User: What surface of this DUF7344 domain-containing protein from Halobacteriales does the nanobody cover?

Target: MERPPASATMDLSLEDALDCLSNKRRRHTIDIVDASDEPLSLSAVAERVAARQYDVDRDAVTGKQRKAVYTGLYQAHMGKLTAVDAVAFDERAKVLEPAENTAGLAHTLRWLRTQFSGGQRERPRP

Starting nanobody: QVQLQESGGGLVQPGGSLRLSCAASGLTIGDNLVSWYRQAPGKERELVATTLSALGVIQYADSVKGRFTISRDNAKNTVSLQMNSLKPEDTAVYYCNLKYSDDYTSAKYWGQGTQVTVSS

Structure prediction before any mutation:
């Protein structure tokens, strides 16, 4: 229970980390970018986030679902992700890749998920 | 349109208790990040307690651990701070903060603050 995240202390306040991790789409984005061996287009990230959010296989993600996730990520969430170095975003190319805190935040999420019975729930019940 | 309203502040003797409440209107608090901050005269605003229900996180400042309890009431759309064993050092204006986000929106909201005074 007491094992800290594998990453050393991030240069990131608790408040900023919790704010970043407070949204499901931002959490999915961090996991996806951390797991990727190569830079990902925002469209590719949006498809993968949509698959996770709607609990479907990637080939079942509709164009409407992917576009909706793309729009939300770009308009509401990318700024929060980049401000804390959770991902790096090339605005011109619309490409994401790991940044300074990607691995630490992804590890923190994995550690938090192991601290609750049942393991894989997005949100604990009150 | 969206508003946070704090209540429950006041004057109390050392060792006493107060219960602060933060009620939201214009949106549902849900699983979003809610925090209590305080600011004493001449000091920087500091985090007192925070809860992120989406990840099951509850954290307290070291100075209040064991004395303060943050809790959420979904039916009333409120977050409360139970403050026991109050000390003069707890004298401050207490602020509720909501960091709201959904699929398309991210916003921060602050209440107006409620004064807590712990004095003989």
């Amino acid at each position: 229970m007491e094992r800290p995240p594998a990453s050393a202390t991030m240069d990131l306040s608790l408040e900023d980390a919790l704010d970043c991790l407070s949204n499901k789409r931002r959490r999915h984005t961090i996991d996806i970018v951390d797991a990727s061996d190569e830079p990902l287009s925002l469209s590719a990230v949006a498809e993968r986030v949509a698959a996770r959010q709607y609990d479907v296989d990637r080939d079942a993600v509709t164009g409407k679902q992917r576009k909706a996730v793309y729009t939300g990520l770009y308009q509401a969430h990318m700024g929060k992700l980049t401000a804390v170095d959770a991902v790096a975003f090339d605005e011109r190319a619309k490409v994401l890749e790991p940044a300074e805190n990607t691995a630490g935040l992804a590890h923190t999420l994995r550690w938090l998920r192991t601290q609750f019975s049942g393991g894989q729930r997005e949100r604990p019940r009150p | 349109q969206v508003q946070l309203q704090e209540s429950g502040g006041g004057l109390v003797q050392p060792g006493g208790s107060l219960r602060l409440s933060c009620a939201a209107s214009g949106l549902t608090i849900g699983d979003n990040l809610v925090s209590w901050y305080r600011q004493a005269p001449g000091k920087e605003r500091e985090l007192v307690a925070t809860t992120l229900s989406a990840l099951g996180v509850i954290q307290y400042a070291d100075s209040v651990k064991g004395r303060f309890t943050i809790s959420r009431d979904n039916a009333k759309n409120t977050v409360s701070l139970q403050m026991n064993s109050l000390k003069p050092e707890d004298t401050a204006v207490y602020y509720c903060n909501l960091k709201y986000s959904d699929d398309y929106t991210s916003a921060k909201y602050w209440g107006q603050g409620t004064q807590v005074t712990v004095s003989s």

Expert: It covers a mostly helical surface. CDR2 lies against the target's hydrophobic Leu14, Leu18, Leu21, Leu109 and Leu112, while CDR3 meets a polar patch including Asp19, Asn23, Arg25 and His77. Numbering is sequential along each chain, with no antibody scheme. All structures and binding effects here are computed rather than measured.

User: With that nanobody as the template, what does T105I in CDR3 do?

Expert: T105I is expected to reduce affinity sharply. Thr105 only grazes the target's Ala76, yet the mutant has no reliable pose. That slight contact does not explain the loss.

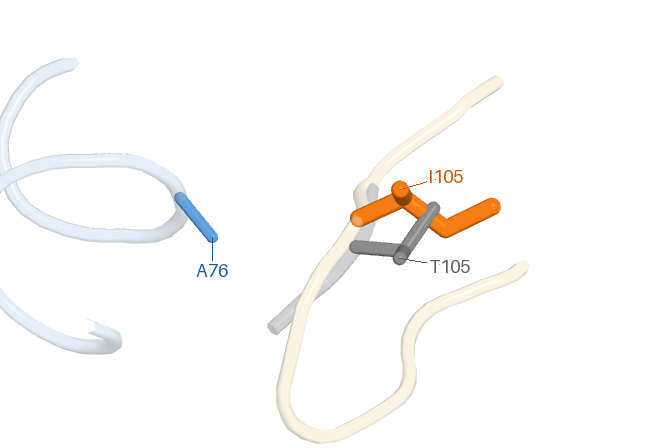
T105I is shown near target Ala76, with the old side chain gray, the new one orange and the target blue. These views use one predicted model apiece and draw its polar contacts as dashes; the discussion ignores those that don't recur across predictions.

User: What about K108R, further along CDR3?

Expert: It underperforms badly in silico. Lys108 brushes the target's Asp19 and Lys80, and although arginine keeps the charge, the mutant cannot be placed with confidence. The cause is unclear.

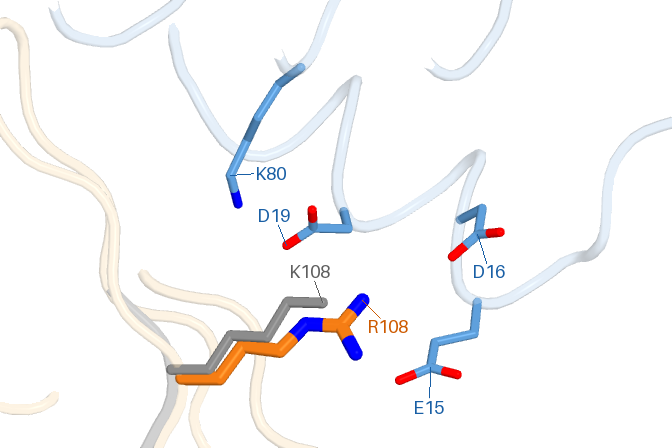
K108R is shown with target Glu15, Asp16, Asp19 and Lys80.

User: And S101R in the same loop?

Expert: Predicted binding is greatly reduced. Ser101 hydrogen-bonds to the target's Asn23, whereas the mutant finds no convincing pose. A long, charged side chain may not fit where a small hydroxyl does.

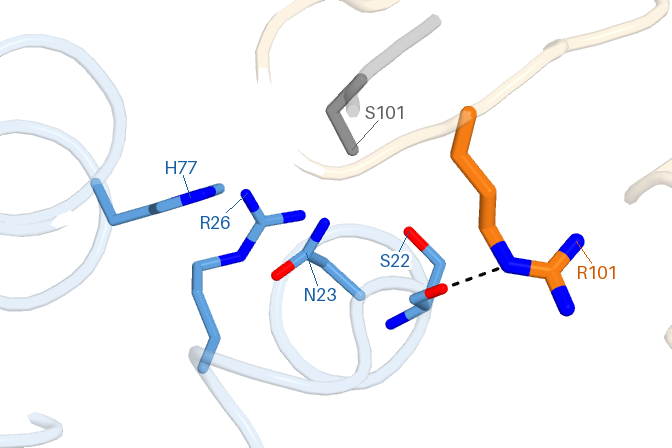
S101R appears beside target Ser22, Asn23, Arg26 and His77.

User: How does D103E in CDR3 fare?

Expert: This mutant is expected to be a much weaker binder. Asp103 forms a salt bridge with the target's Arg25, a hydrogen bond to Gln53 and backbone hydrogen bonds to Arg25 and His77. Glutamate keeps the charge but yields no dependable pose, suggesting that side-chain length matters.

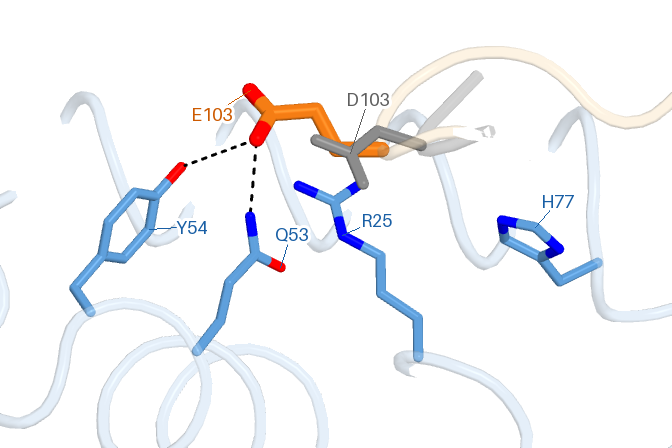
D103E is drawn with target Arg25, Gln53, Tyr54 and His77.

User: What happens with G56T in CDR2?

Expert: It is predicted to destabilize the complex severely. Gly56 lightly touches the target's Phe116, and with threonine the binding mode becomes uncertain. Branching so close to the backbone may suit this loop poorly.

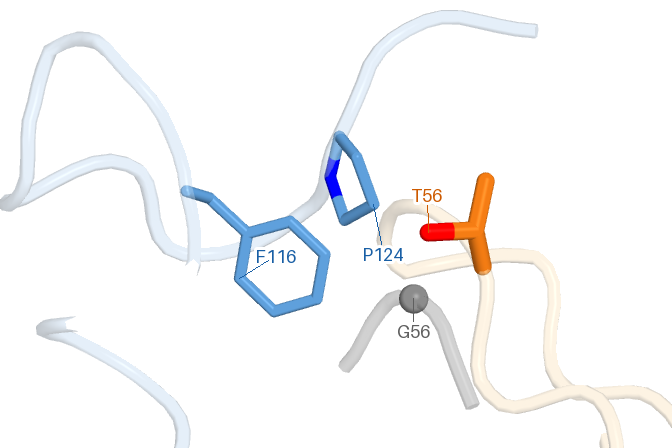
G56T is overlaid on the template's pose near target Phe116 and Pro124.

User: And L33F in CDR1?

Expert: L33F underperforms by a wide margin in silico. Leu33 rests against the target's Leu18 and Asp19. The mutant has no trustworthy pose, perhaps because a rigid ring cannot fit the space leucine fills.

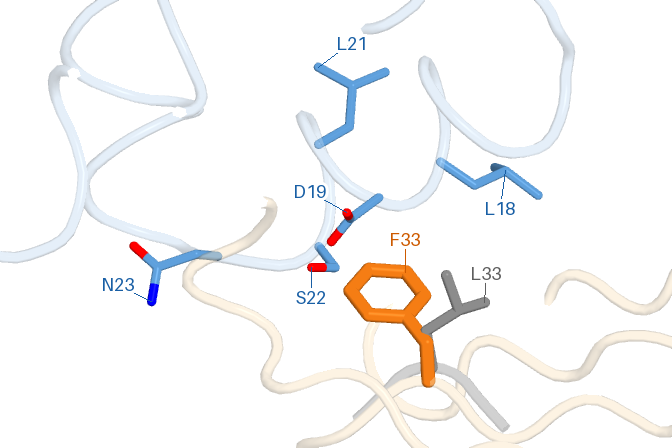
L33F is overlaid on the template's pose near target Leu18, Asp19 and Ser22.

User: What does D103Y do?

Expert: It is expected to reduce affinity greatly. Tyrosine cannot reproduce aspartate's salt bridge to the target's Arg25, and no clear pose emerges. Both lost charge and added bulk could contribute.

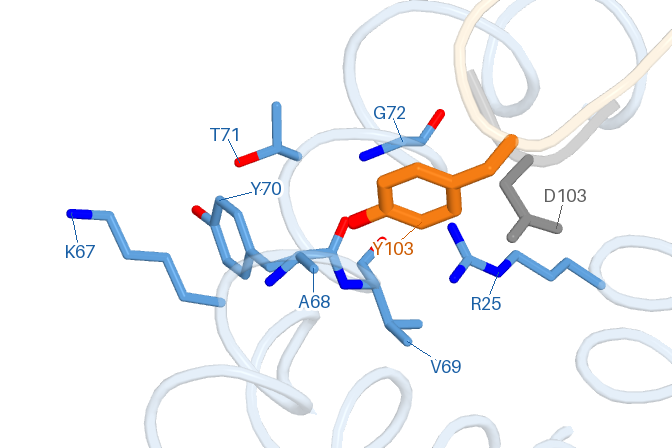
D103Y is overlaid on the template's pose near target Arg25, Ala68 and Gly72.

User: How about S101W?

Expert: Predicted binding is steeply reduced. The hydroxyl that bonds to the target's Asn23 is gone, and the mutant's placement is unreliable. Tryptophan and arginine are both large, so limited room plausibly explains both results.

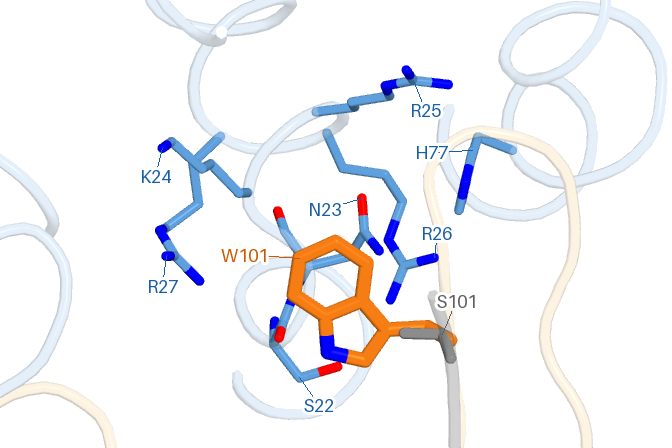
S101W is overlaid on the template's pose near target Asn23, Arg26 and His77.

User: What about S53G in CDR2?

Expert: S53G outperforms the template in silico and replaces it. Neither serine nor glycine makes a lasting target contact here, so contacts do not explain the gain. Glycine might let the loop settle more comfortably.

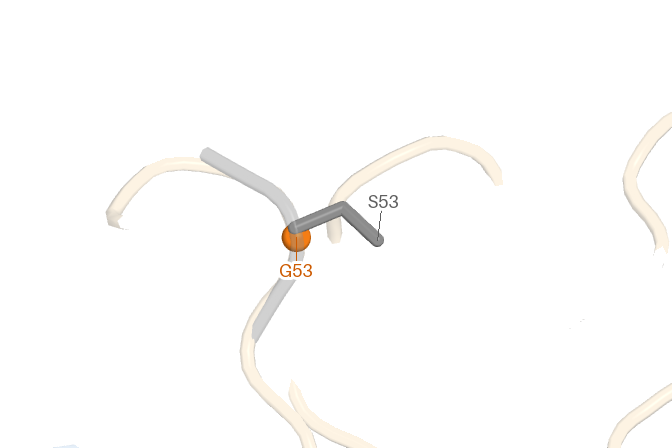
S53G is shown with no target residue close enough to draw.

User: And G56R?

Expert: It is expected to enhance affinity, and joins S53G in the template. Where glycine only skimmed the target's Phe116, Arg56 lies against it and hydrogen-bonds to the backbone of Gly119. That apparently outweighs a lost hydrogen bond between binder Ser101 and target Arg26. Unlike threonine, arginine is long and unbranched near the backbone, although threonine was tried without S53G, which blurs the comparison.

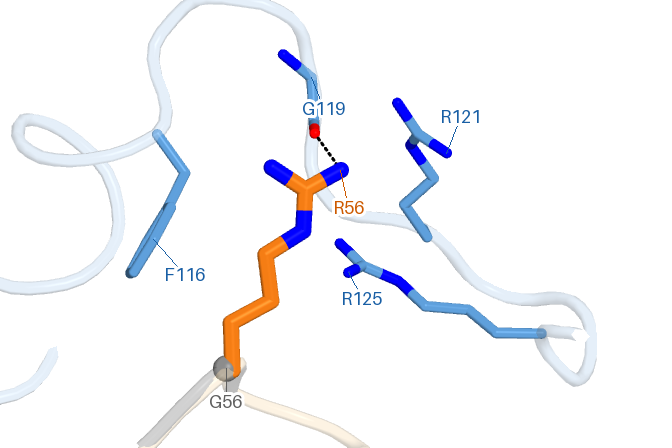
G56R appears with target Phe116, Gly119, Arg121 and Arg125.

User: What does S106N in CDR3 do?

Expert: It is predicted to stabilize the complex substantially, and is carried into the template. Ser106 has only glancing contacts with the target's Arg26, Ala76 and Lys80. Asn106 hydrogen-bonds to Arg26 and the Ala76 backbone and leans on Lys80, while binder Ser101 regains its bond to Arg26. The amide probably suits this spot because it reaches further and can donate and accept hydrogen bonds through separate atoms.

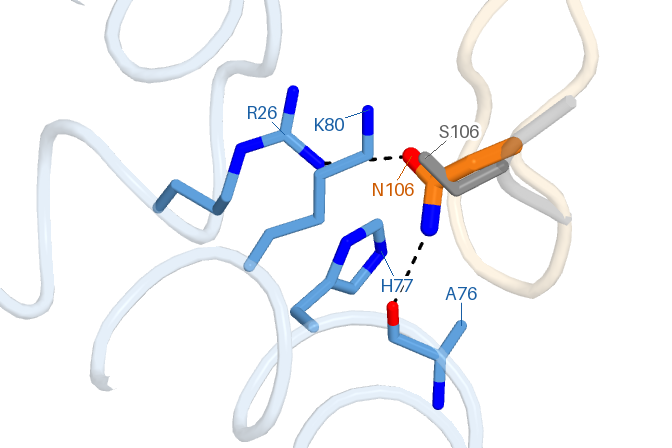
S106N is drawn with target Arg26, Ala76, His77 and Lys80.

User: How does N106Y compare?

Expert: The mutant is expected to be a weaker binder, so Asn106 stays. Tyrosine touches and hydrogen-bonds to the target's Asp19 and Lys80, but gives up the bonds to Arg26 and Ala76, which seem more valuable. Binder Lys108 also ends up near target Lys80, where like charges may repel.

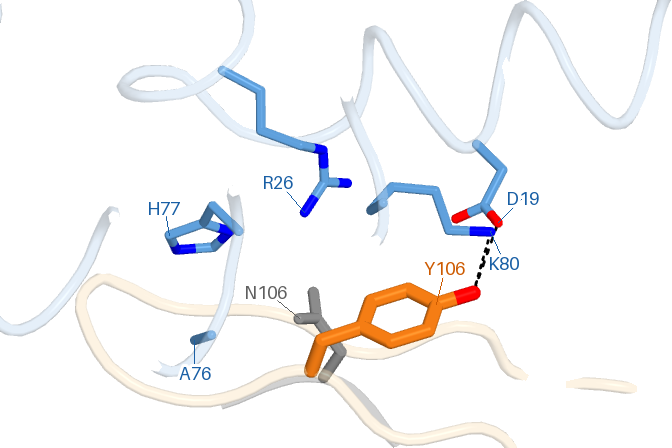
N106Y is shown among target Asp19, Arg26, Ala76, His77 and Lys80.

User: What about L52F in CDR2?

Expert: L52F is predicted to destabilize the complex greatly. Either residue sits against the target's Ser22, but binder Leu33 loses its packing with target Asp19, and binder Leu55 with target Leu21 and Leu109. The ring may wedge these neighbours away. A new salt bridge from binder Lys99 to target Glu15 and a backbone hydrogen bond from binder Asp103 to target Arg25 do not appear to compensate.

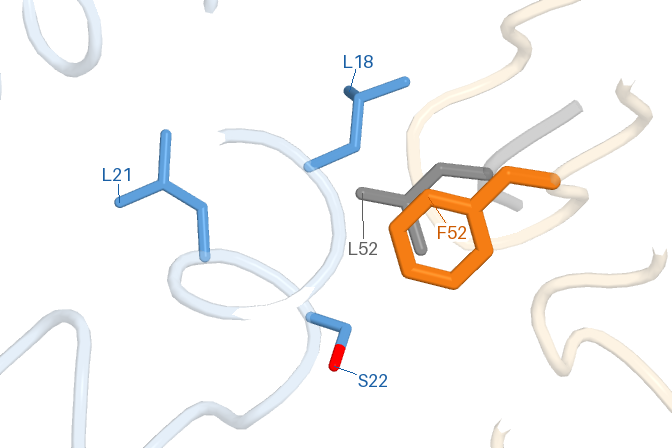
L52F appears beside target Leu18, Leu21 and Ser22.

User: And D103Q?

Expert: Predicted binding is reduced. Glutamine still lies against the target's Arg25 and keeps the backbone bond to His77, but loses the salt bridge and the hydrogen bond to Gln53. Together with glutamate and tyrosine, this suggests that the position needs both negative charge and short reach.

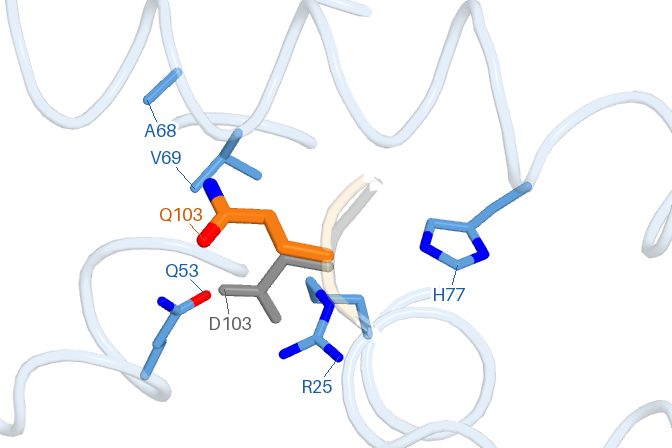
D103Q is drawn with target Arg25, Gln53 and His77.

User: What does K99H in CDR3 do?

Expert: Predicted binding is essentially unchanged, and the template keeps Lys99. Both residues contact the target's Asp19, and histidine adds a hydrogen bond to it. Any benefit may be offset by losing lysine's charge, or by binder Lys108 coming close to target Lys80.

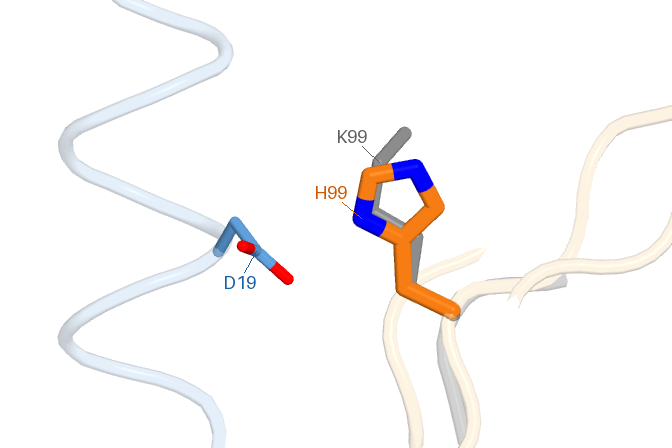
K99H is shown beside target Asp19.

User: How does T50Y in CDR2 fare?

Expert: It underperforms heavily in silico. Thr50 just reaches the target's Leu18, and tyrosine leaves no well-defined pose. There may be too little space for a ring.

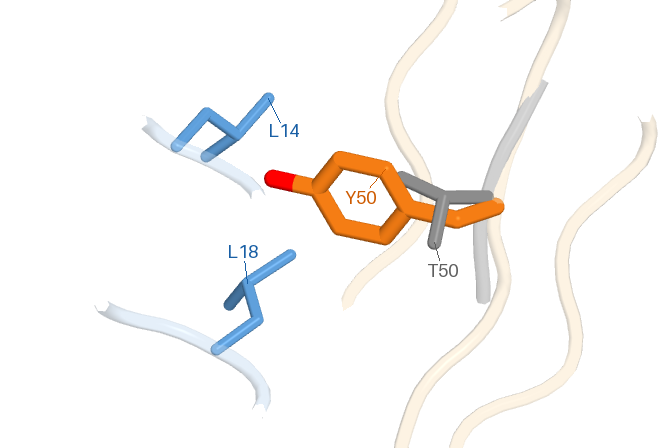
T50Y is overlaid on the template's pose near target Leu14 and Leu18.

User: Which design is best overall?

Expert: S53G/G56R/S106N is expected to be a much stronger binder than the starting nanobody, and its interface is predicted with confidence.

Its sequence: QVQLQESGGGLVQPGGSLRLSCAASGLTIGDNLVSWYRQAPGKERELVATTLGALRVIQYADSVKGRFTISRDNAKNTVSLQMNSLKPEDTAVYYCNLKYSDDYTNAKYWGQGTQVTVSS

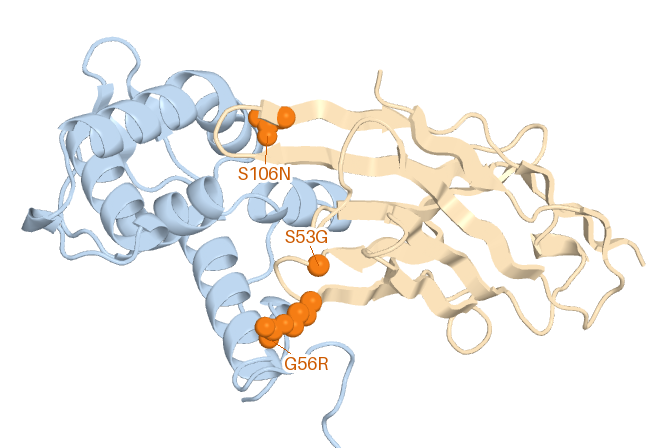
The final complex shows the target in pale blue and the binder in pale orange, with S53G/G56R/S106N as orange spheres.

User: What does this target want from a binder?

Expert: The predictions favor aliphatic side chains over the target's leucine-rich patch and its edge, supplied by binder Leu33, Leu52, Leu55 and Val57. Nearby, they favor glycine at binder position 53 and a long arginine at 56 that reaches target Phe116.

On the polar patch, they favor compact hydrogen-bonding residues: binder Ser101 for target Asn23 and Arg26, binder Asp103 for target Arg25 and Gln53, and binder Asn106 for target Arg26 and the Ala76 backbone. Binder position 99 accepts lysine or histidine against target Asp19.

They argue against the aromatic replacements tried at binder positions 33, 50, 52, 101, 103 and 106, against arginine at 101, and against lengthening or neutralizing Asp103. Lightly contacting positions also call for care, since G56T, T105I and K108R each greatly reduce predicted binding.